The target is a heme NO-binding domain-containing protein from an unclassified member of candidate division Zixibacteria.

Target sequence: MNGAMFNSLARFIDKNYPQVSFSDLCQKASLRTNIFAELTWYPDEDFTEIMQALADQTETDPPALWREFGRETFSYFADIFSDYMSGVKSLGDLITAVNRIHHDIKRDGLGTPPRLEFRKASPGHFEIRYSSDRNLNDFFLGMLEGAAKHFQTEVKILGRKERGKLIVTISIKEPEMVVV
Starting binder, a 66-residue minibinder: SDRAERAAAKAFKPFFLMFSSPDFESLKKRAKTPEQKRIVEEAERKYSEEALKALQELLEELREDE

Folding the sequences together gives this model.
Amino acid sequence: MNGAMFNSLARFIDKNYPQVSFSDLCQKASLRTNIFAELTWYPDEDFTEIMQALADQTETDPPALWREFGRETFSYFADIFSDYMSGVKSLGDLITAVNRIHHDIKRDGLGTPPRLEFRKASPGHFEIRYSSDRNLNDFFLGMLEGAAKHFQTEVKILGRKERGKLIVTISIKEPEMVVV
Amino acid sequence: SDRAERAAAKAFKPFFLMFSSPDFESLKKRAKTPEQKRIVEEAERKYSEEALKALQELLEELREDE
């Protein structure tokens, strides 16, 4: 897990669970640190143990907490990169950019993002295949929900598992197509 | 749409990077010595703080060789 993910979680907790200390959760998760460097790799279990400790302390359902975190993290990035976002007119623009984002991260030697396969099934219908042996499905679904909210787009987002892959179907209620 | 796609990519590359993993497939190809191969294999298998720290040091070495 990239250290940026831990910093995003700390920010999420400060905003949405201000009664909870991120440092205290790290201690409860038996971590050696509560300070994370961006572009440094940490065990995925360190992050998931913090999330579990947060879920336990707040009496929240872990899948729902992961989706909330995904939604709020999307909103944060959309805000701090608002200059770039002014050129992004629809949810479809973001979805079609996913393959470029994957290529750019791998090309630049920054890491390997989760495998994402995008397909436009029909007008207003997209299929995303998310292949990961990591437990990030609900975070990814939360990100897509945050994107739909940001673009004020009514969508139906359905996830199902098939052979360990998450298959996400996105149906746009109003026909807002990918626009150039 | 190419312009919009590029703008979206610039805005959300850092977001997708947060839940990326080390490129173990590439690193296995780039590891030359038995010690380098062991570092990559242990990092993938254990994914522990110590193993990932050793991997991070190897990444710096491999970057310098370019």

Every structure and outcome below was computed from models of the interface; none was measured in an experiment.

The first candidate carries one substitution, Leu17→Val, in the binder's helix 1. Leu17 packs on the target's Ile105 and Leu110. For the Leu17→Val variant, the predicted binding affinity improves, and it becomes the current lead. Val17 touches the same two target residues, while the binder's Ser20 and Asp23 now both reach the target's Thr112. A smaller side chain may simply fit better here, though the contacts at position 17 itself do not show why.

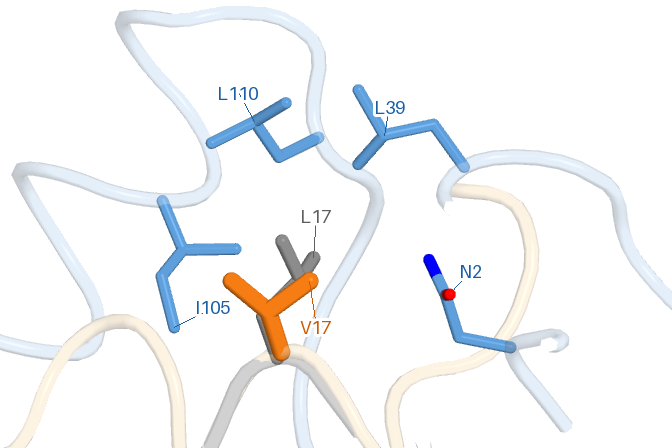
Close-up of Leu17→Val, with the old side chain in gray, the new one in orange, and the target's Asn2, Leu39, Ile105 and Leu110 in blue. Only one of the repeated predictions is pictured each time, with dashes for its possible hydrogen bonds; the text goes by what most predictions agree on, which may be fewer bonds.

The next candidate combines three substitutions: Pro14→Ser and Phe19→Leu in helix 1, and Tyr47→Trp in a loop. Pro14 packs on the target's Phe77 and Phe81. Phe19 lies against Pro114, Leu136 and Phe139, and its backbone hydrogen-bonds to Arg134. Tyr47 uses its side chain to hydrogen-bond to Asp44 and to the backbone of Met1. Binding of this binder to the target, given the three changes, is predicted to drop, so the current lead stays. Ser14 keeps only Phe77, Leu19 trades Leu136 for Met5, and Trp47 rests on Trp41 with both hydrogen bonds gone. Trp cannot replace the Tyr hydroxyl, which may contribute, but the trial cannot divide the blame.

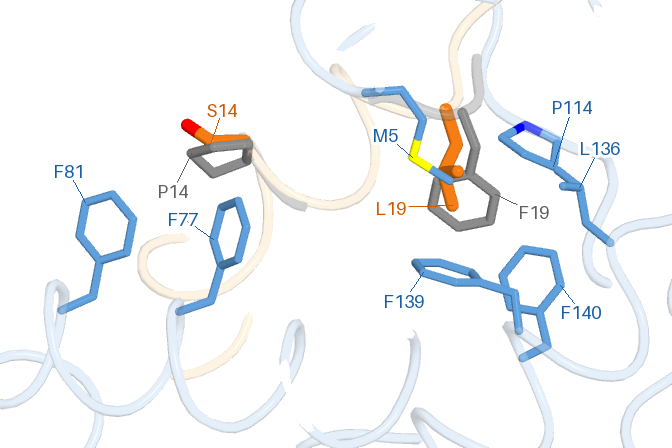
Close-up of Phe19→Leu and Pro14→Ser, with the target's Met5, Phe77, Phe81, Pro114, Leu136, Phe139 and Phe140.

Now take Ser20→Ile, in the loop that follows helix 1. In the current lead, Ser20 packs on the target's Thr112. Mutant: Ser20→Ile; predicted classification: strongly affinity-reducing. It is not carried forward. The modelling does not settle on a way for this variant to bind, so there are no new contacts to read. One plausible reason is that Ile is bulkier than Ser and has no polar group to offer.

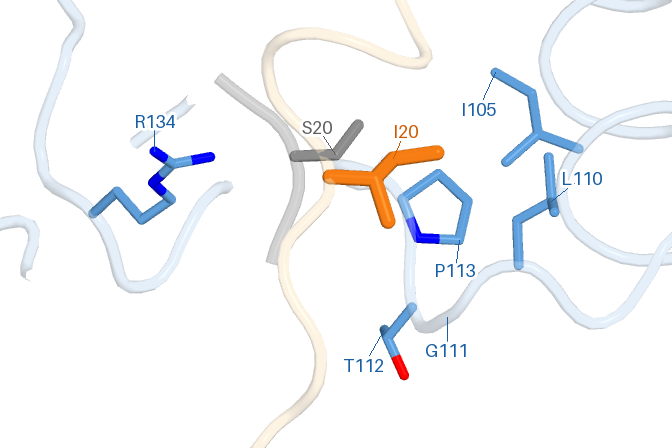
Close-up of Ser20→Ile, with the target's Ile105, Leu110, Gly111, Thr112, Pro113 and Arg134.

The next candidate is Lys13→Arg, in helix 1. Lys13 forms a salt bridge with the target's Asp108 and packs on Asp104 and Ile105, with the like-charged Arg107 nearby. Put simply, Lys13→Arg is expected to make this binder stick to the target far less tightly, and the lead is unchanged. Again no reliable bound arrangement emerges. Since Arg keeps the positive charge, charge alone does not explain the result; its different size and shape may matter.

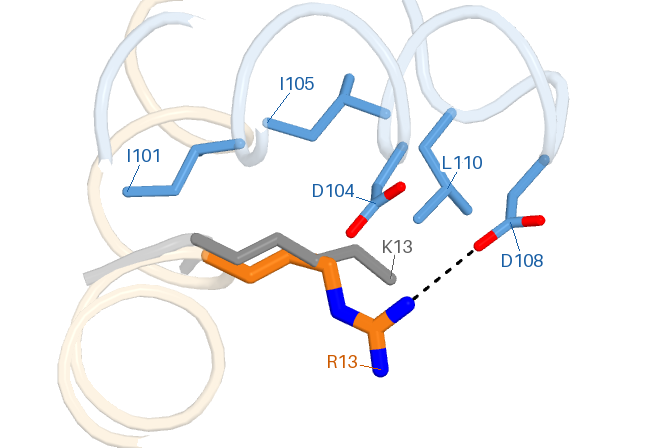
Close-up of Lys13→Arg, with the target's Ile101, Asp104, Ile105, Asp108 and Leu110.

Three substitutions come together in the next candidate: Ala4→Tyr and Phe19→Leu in helix 1, and Ser21→Asp in the loop after it. Ala4 packs on the target's Asp93. Phe19 has the contacts described earlier, and Ser21 shares a backbone-to-backbone hydrogen bond with Thr112. For this triple variant, the predicted binding affinity improves, and all three changes enter the current lead. Tyr4 adds contact with Lys89. Leu19 gains Met5 but gives up Leu136 and the backbone bond to Arg134. Asp21 keeps its bond to Thr112 and adds a salt bridge with Arg134. That pairing of opposite charges is a likely contributor, but this trial alone cannot assign credit.

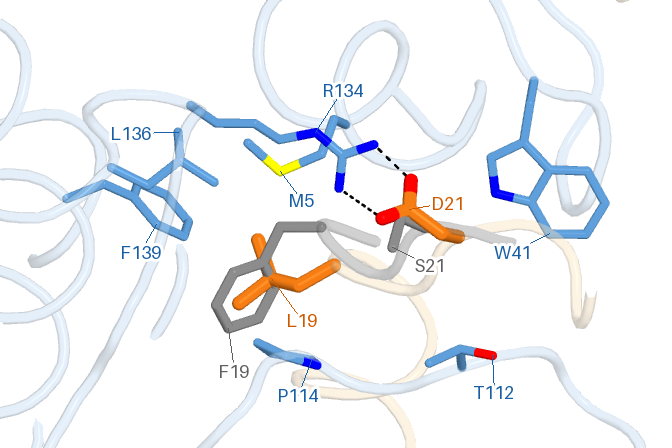
Close-up of Phe19→Leu and Ser21→Asp, with the target's Met5, Trp41, Thr112, Pro114, Arg134, Leu136 and Phe139.

The following candidate, Asp21→Ser, isolates one of those three positions. Asp21 holds the salt bridge with the target's Arg134 and the backbone bond with Thr112. Binding of this binder to the target, given Asp21→Ser, is predicted to drop, and Asp21 stays in the lead. Ser21 keeps the backbone bond and adds a side-chain hydrogen bond to the backbone of Thr112, but the salt bridge is gone. The lost charge pairing probably outweighs the hydrogen bond gained.

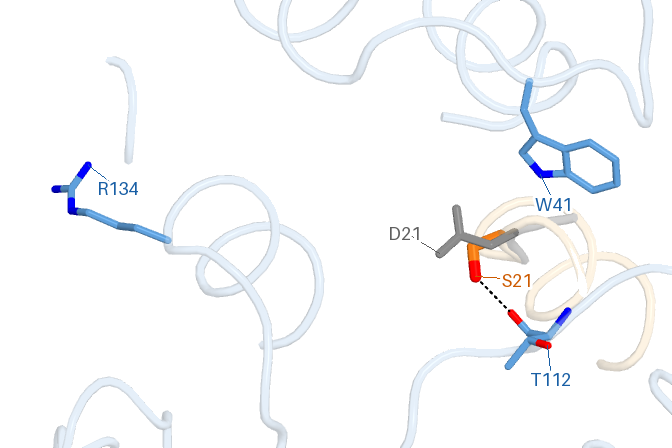
Close-up of Asp21→Ser, with the target's Trp41, Thr112 and Arg134.

Two positions along the same loop, consider Asp23→Gln. Asp23 forms a salt bridge with the target's Lys106 and packs on Gly111. Mutant: Asp23→Gln; predicted classification: strongly affinity-reducing. The lead keeps Asp23. The models give no dependable placement for the variant, so its contacts are unknown. Gln is neutral and cannot form a salt bridge with Lys106, which may be part of the problem.

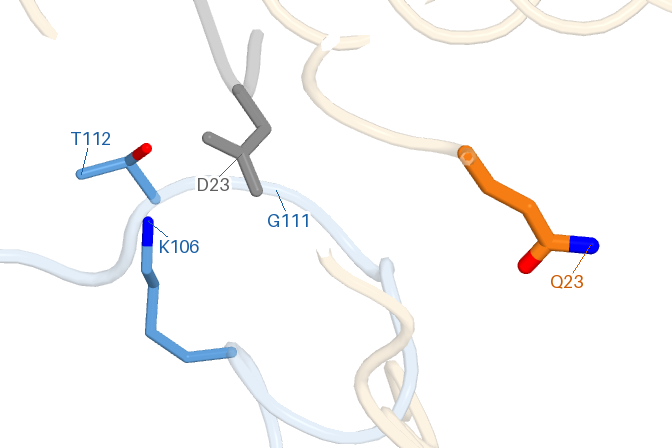
Close-up of Asp23→Gln, laid onto the earlier design's pose, with the target's Lys106, Gly111 and Thr112.

The next candidate joins Ser20→Gly and Tyr47→Phe, both in loops, with Leu52→Tyr in helix 4. Ser20's backbone bonds to the target's Trp41, and its side chain bonds to the backbone of Leu110. Tyr47's side chain bonds to the backbone of Met1 and to Arg134. Leu52 packs on Trp41, Tyr42 and Pro43. Put simply, this combination is expected to make the binder stick to the target less tightly, and it is set aside. Gly20 keeps only its backbone bond. Phe47 loses both side-chain bonds, though it now packs on Trp41, Tyr42 and Pro43, and Tyr52 touches only Pro43. Lost polar contacts may explain the decline, but the three effects cannot be separated.

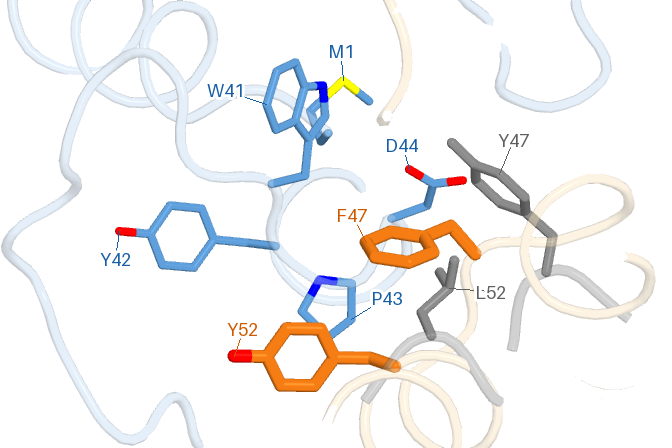
Close-up of Tyr47→Phe and Leu52→Tyr, with the old binder laid onto the new pose and the target's Met1, Trp41, Tyr42, Pro43 and Asp44.

Back in helix 1, the next substitution is Ala9→Glu. Ala9 packs on the target's Arg100. For the Ala9→Glu variant, the predicted binding affinity holds roughly steady, and the lead retains Ala9. Glu9 touches Arg100 and Ile101 but also comes near Asp104, which carries the same negative charge. Attraction to Arg100 and repulsion from Asp104 may largely cancel.

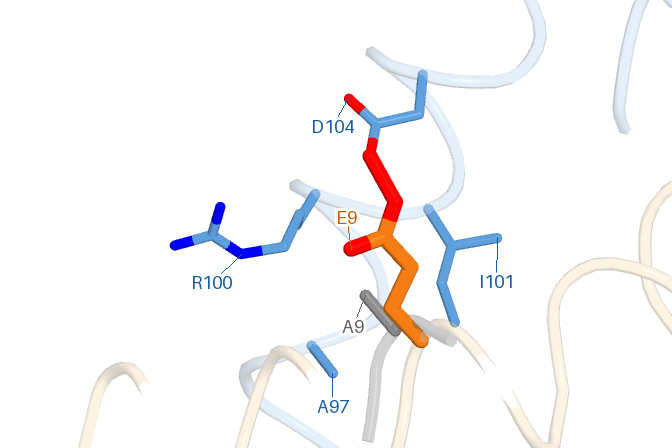
Close-up of Ala9→Glu, with the target's Ala97, Arg100, Ile101 and Asp104.

The next candidate changes three helix 1 residues at once: Phe15→Asn, Phe16→Leu and Leu19→Phe. Phe15 packs on the target's Phe74, Phe77 and Met143; Phe16 on Val98, Ile101, Pro114 and Leu116; Leu19 on Met5, Pro114 and Phe139. Binding of this binder to the target, given these changes, is predicted to drop sharply, so none is kept. No trustworthy bound model results. Polar Asn is a poor match for the greasy surroundings of position 15, but the trial does not isolate it.

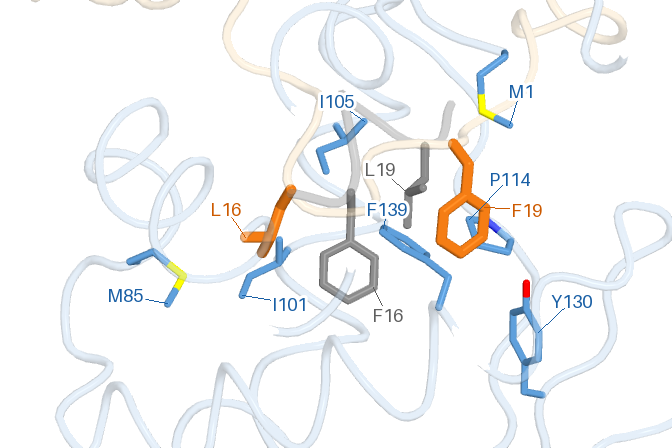
Close-up of Leu19→Phe and Phe16→Leu, with the target's Met1, Met85, Ile101, Ile105, Pro114, Tyr130 and Phe139.

Position 21 returns with Asp21→Lys. As before, Asp21 pairs with the target's Arg134 and shares a backbone bond with Thr112. Mutant: Asp21→Lys; predicted classification: strongly affinity-reducing. Asp21 remains. Lys21 keeps the backbone bond and finds a new salt bridge with Asp133, yet it lies against Arg134. Placing two positive charges together is the likely cost.

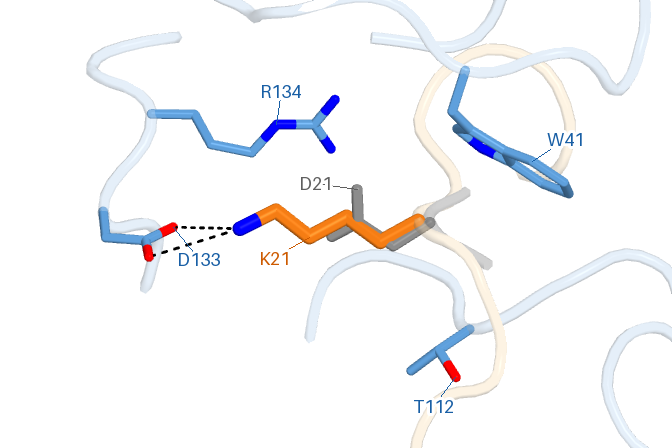
Close-up of Asp21→Lys, with the target's Trp41, Thr112, Asp133 and Arg134.

Next comes Arg6→Glu, near the start of helix 1. Arg6 packs on the target's Arg100. Put simply, Arg6→Glu is expected to make this binder stick to the target about as tightly as before, and the lead keeps Arg6. Glu6 only grazes Arg100. The charge reversal probably matters little because the new side chain makes so little contact.

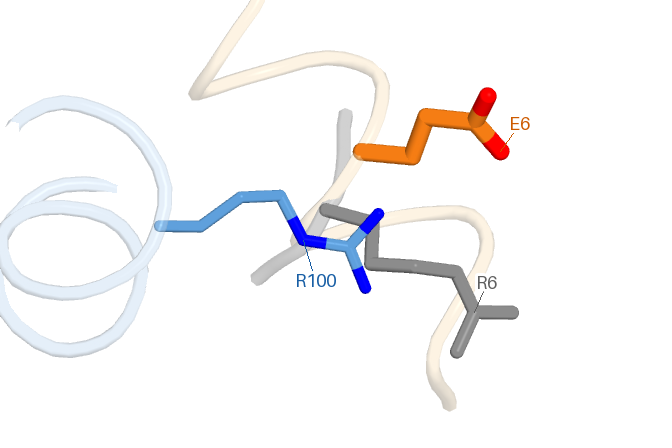
Close-up of Arg6→Glu, with the target's Arg100.

In helix 4, the next candidate is Gln56→Glu. Gln56 packs on the target's Thr40. For the Gln56→Glu variant, the predicted binding affinity declines, and Gln56 stays. Glu56 leaves Thr40 and comes near Asp108, another negative charge. Elsewhere, Ser20 loses its hydrogen bonds to Trp41 and Leu110, while Val17 and Phe24 pick up contact with Leu39. Repulsion from Asp108 is a reasonable explanation.

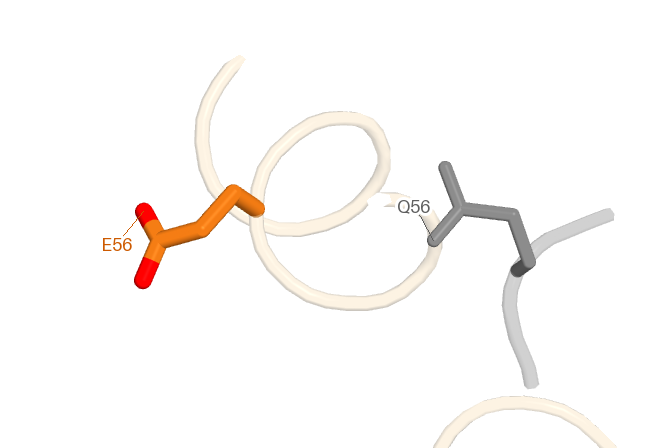
Close-up of Gln56→Glu, with the old binder laid onto the new pose and no target residue close enough to be drawn.

The next substitution is Phe12→His, in the middle of helix 1. Phe12 packs on the target's Phe74, Met85, Val88 and Leu94. Binding of this binder to the target, given Phe12→His, is predicted to drop sharply, and Phe12 is retained. His12 packs only on Phe81, and the whole binder sits differently: Asp2 loses its salt bridge with Arg100, and Tyr4 leaves Lys89. The smaller, more polar ring probably suits this oily pocket poorly.

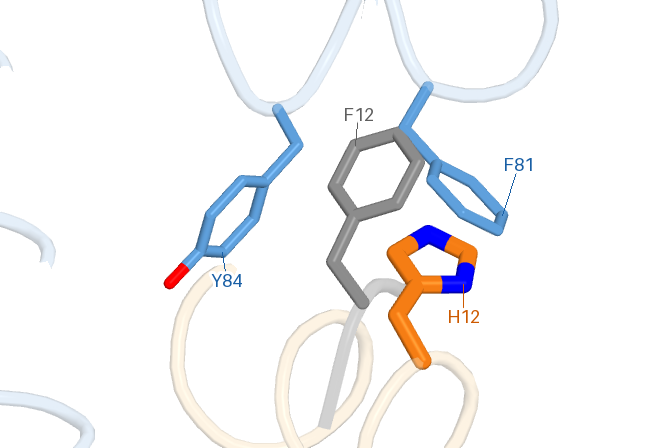
Close-up of Phe12→His, with the old binder laid onto the new pose and the target's Phe81 and Tyr84.

Position 17 is tried again with Val17→Tyr. Val17 packs on the target's Ile105 and Leu110, and its backbone hydrogen-bonds to Asn2. Mutant: Val17→Tyr; predicted classification: strongly affinity-reducing. Val17 stays in the lead. Tyr17 reaches the target's Ala4, Glu38, Leu39 and Leu110, but loses Ile105 and the bond to Asn2. The larger ring is probably too big for the space that Val fills.

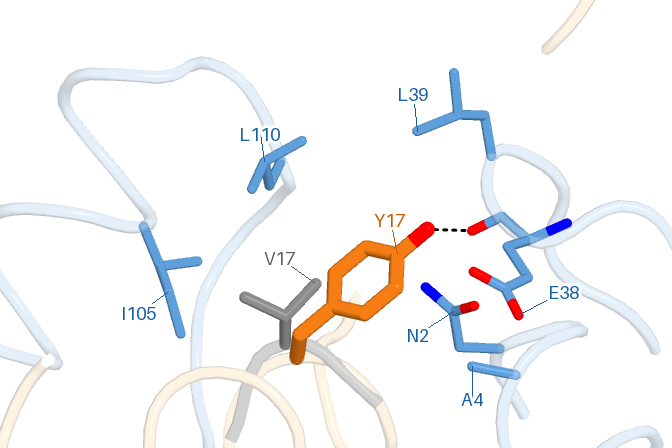
Close-up of Val17→Tyr, with the target's Asn2, Ala4, Glu38, Leu39, Ile105 and Leu110.

The next candidate is Ala8→Val, in helix 1. Ala8 packs on the target's Val88 and Asp93. Put simply, Ala8→Val is expected to make this binder stick to the target more tightly, and it becomes the current lead. Val8 keeps both contacts and adds Ala97. Nearby, Tyr4's side chain now hydrogen-bonds to Asp93 and to the backbone of Lys89, though Phe12 loses Phe74 and Phe15 loses Met143. The slightly larger greasy side chain probably fills space that Ala leaves open.

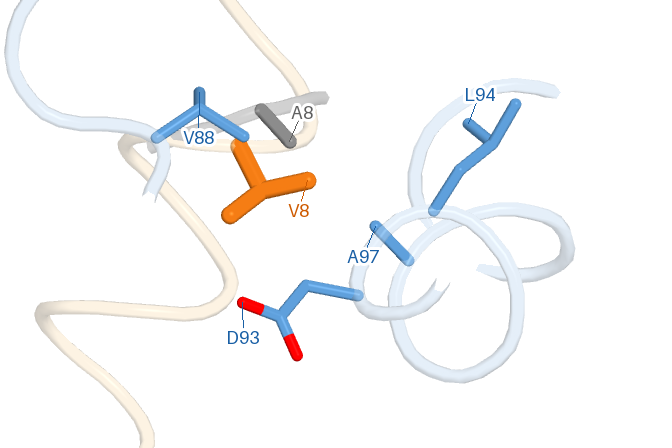
Close-up of Ala8→Val, with the target's Val88, Asp93, Leu94 and Ala97.

That candidate is the best overall. It combines Ala4→Tyr, Ala8→Val, Leu17→Val, Phe19→Leu and Ser21→Asp, and its predicted binding is far better than that of the starting design.

Best design: SDRYERAVAKAFKPFFVMLSDPDFESLKKRAKTPEQKRIVEEAERKYSEEALKALQELLEELREDE

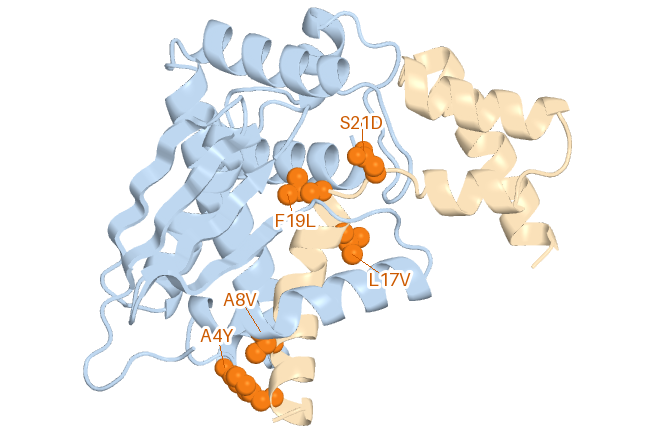
The whole final complex, with the target in pale blue, the binder in pale orange, and the side chains that differ from the start as orange spheres.

What, then, do the predictions favor against this target? Helix 1 carries most of the interface, and its buried face wants greasy side chains of the right size. Position 12 favors Phe over His. Position 17 favors Val over both Leu and the much larger Tyr, and position 8 favors Val over Ala. Phe15 and Phe16 also sit among greasy target residues, but they were changed only together, so their separate needs remain open. Leu19 is part of the best design, yet Phe19→Leu appears in both a weaker and a stronger combination, so its own effect is unclear. The same caution applies to Tyr4, which arrived alongside other changes.

Charge matters most in and around the loop after helix 1. Position 21 wants an acid facing the target's Arg134: Ser is predicted to be worse and Lys far worse. Position 23 favors Asp, near Lys106, over neutral Gln. Position 13 favors Lys, near Asp108, and even Arg is predicted to be a poor replacement. At position 56, avoid adding a negative charge near Asp108; neutral Gln is preferred to Glu.

Position 20 favors small, polar Ser over bulky Ile; Gly was tried only within a weaker combination. Tyr47 and Leu52 likewise changed only in company, so keeping them is the cautious choice. Positions 6 and 9, beside Arg100, appear tolerant, since Glu at either leaves predicted binding about level. They are better places to adjust other properties than to seek tighter binding.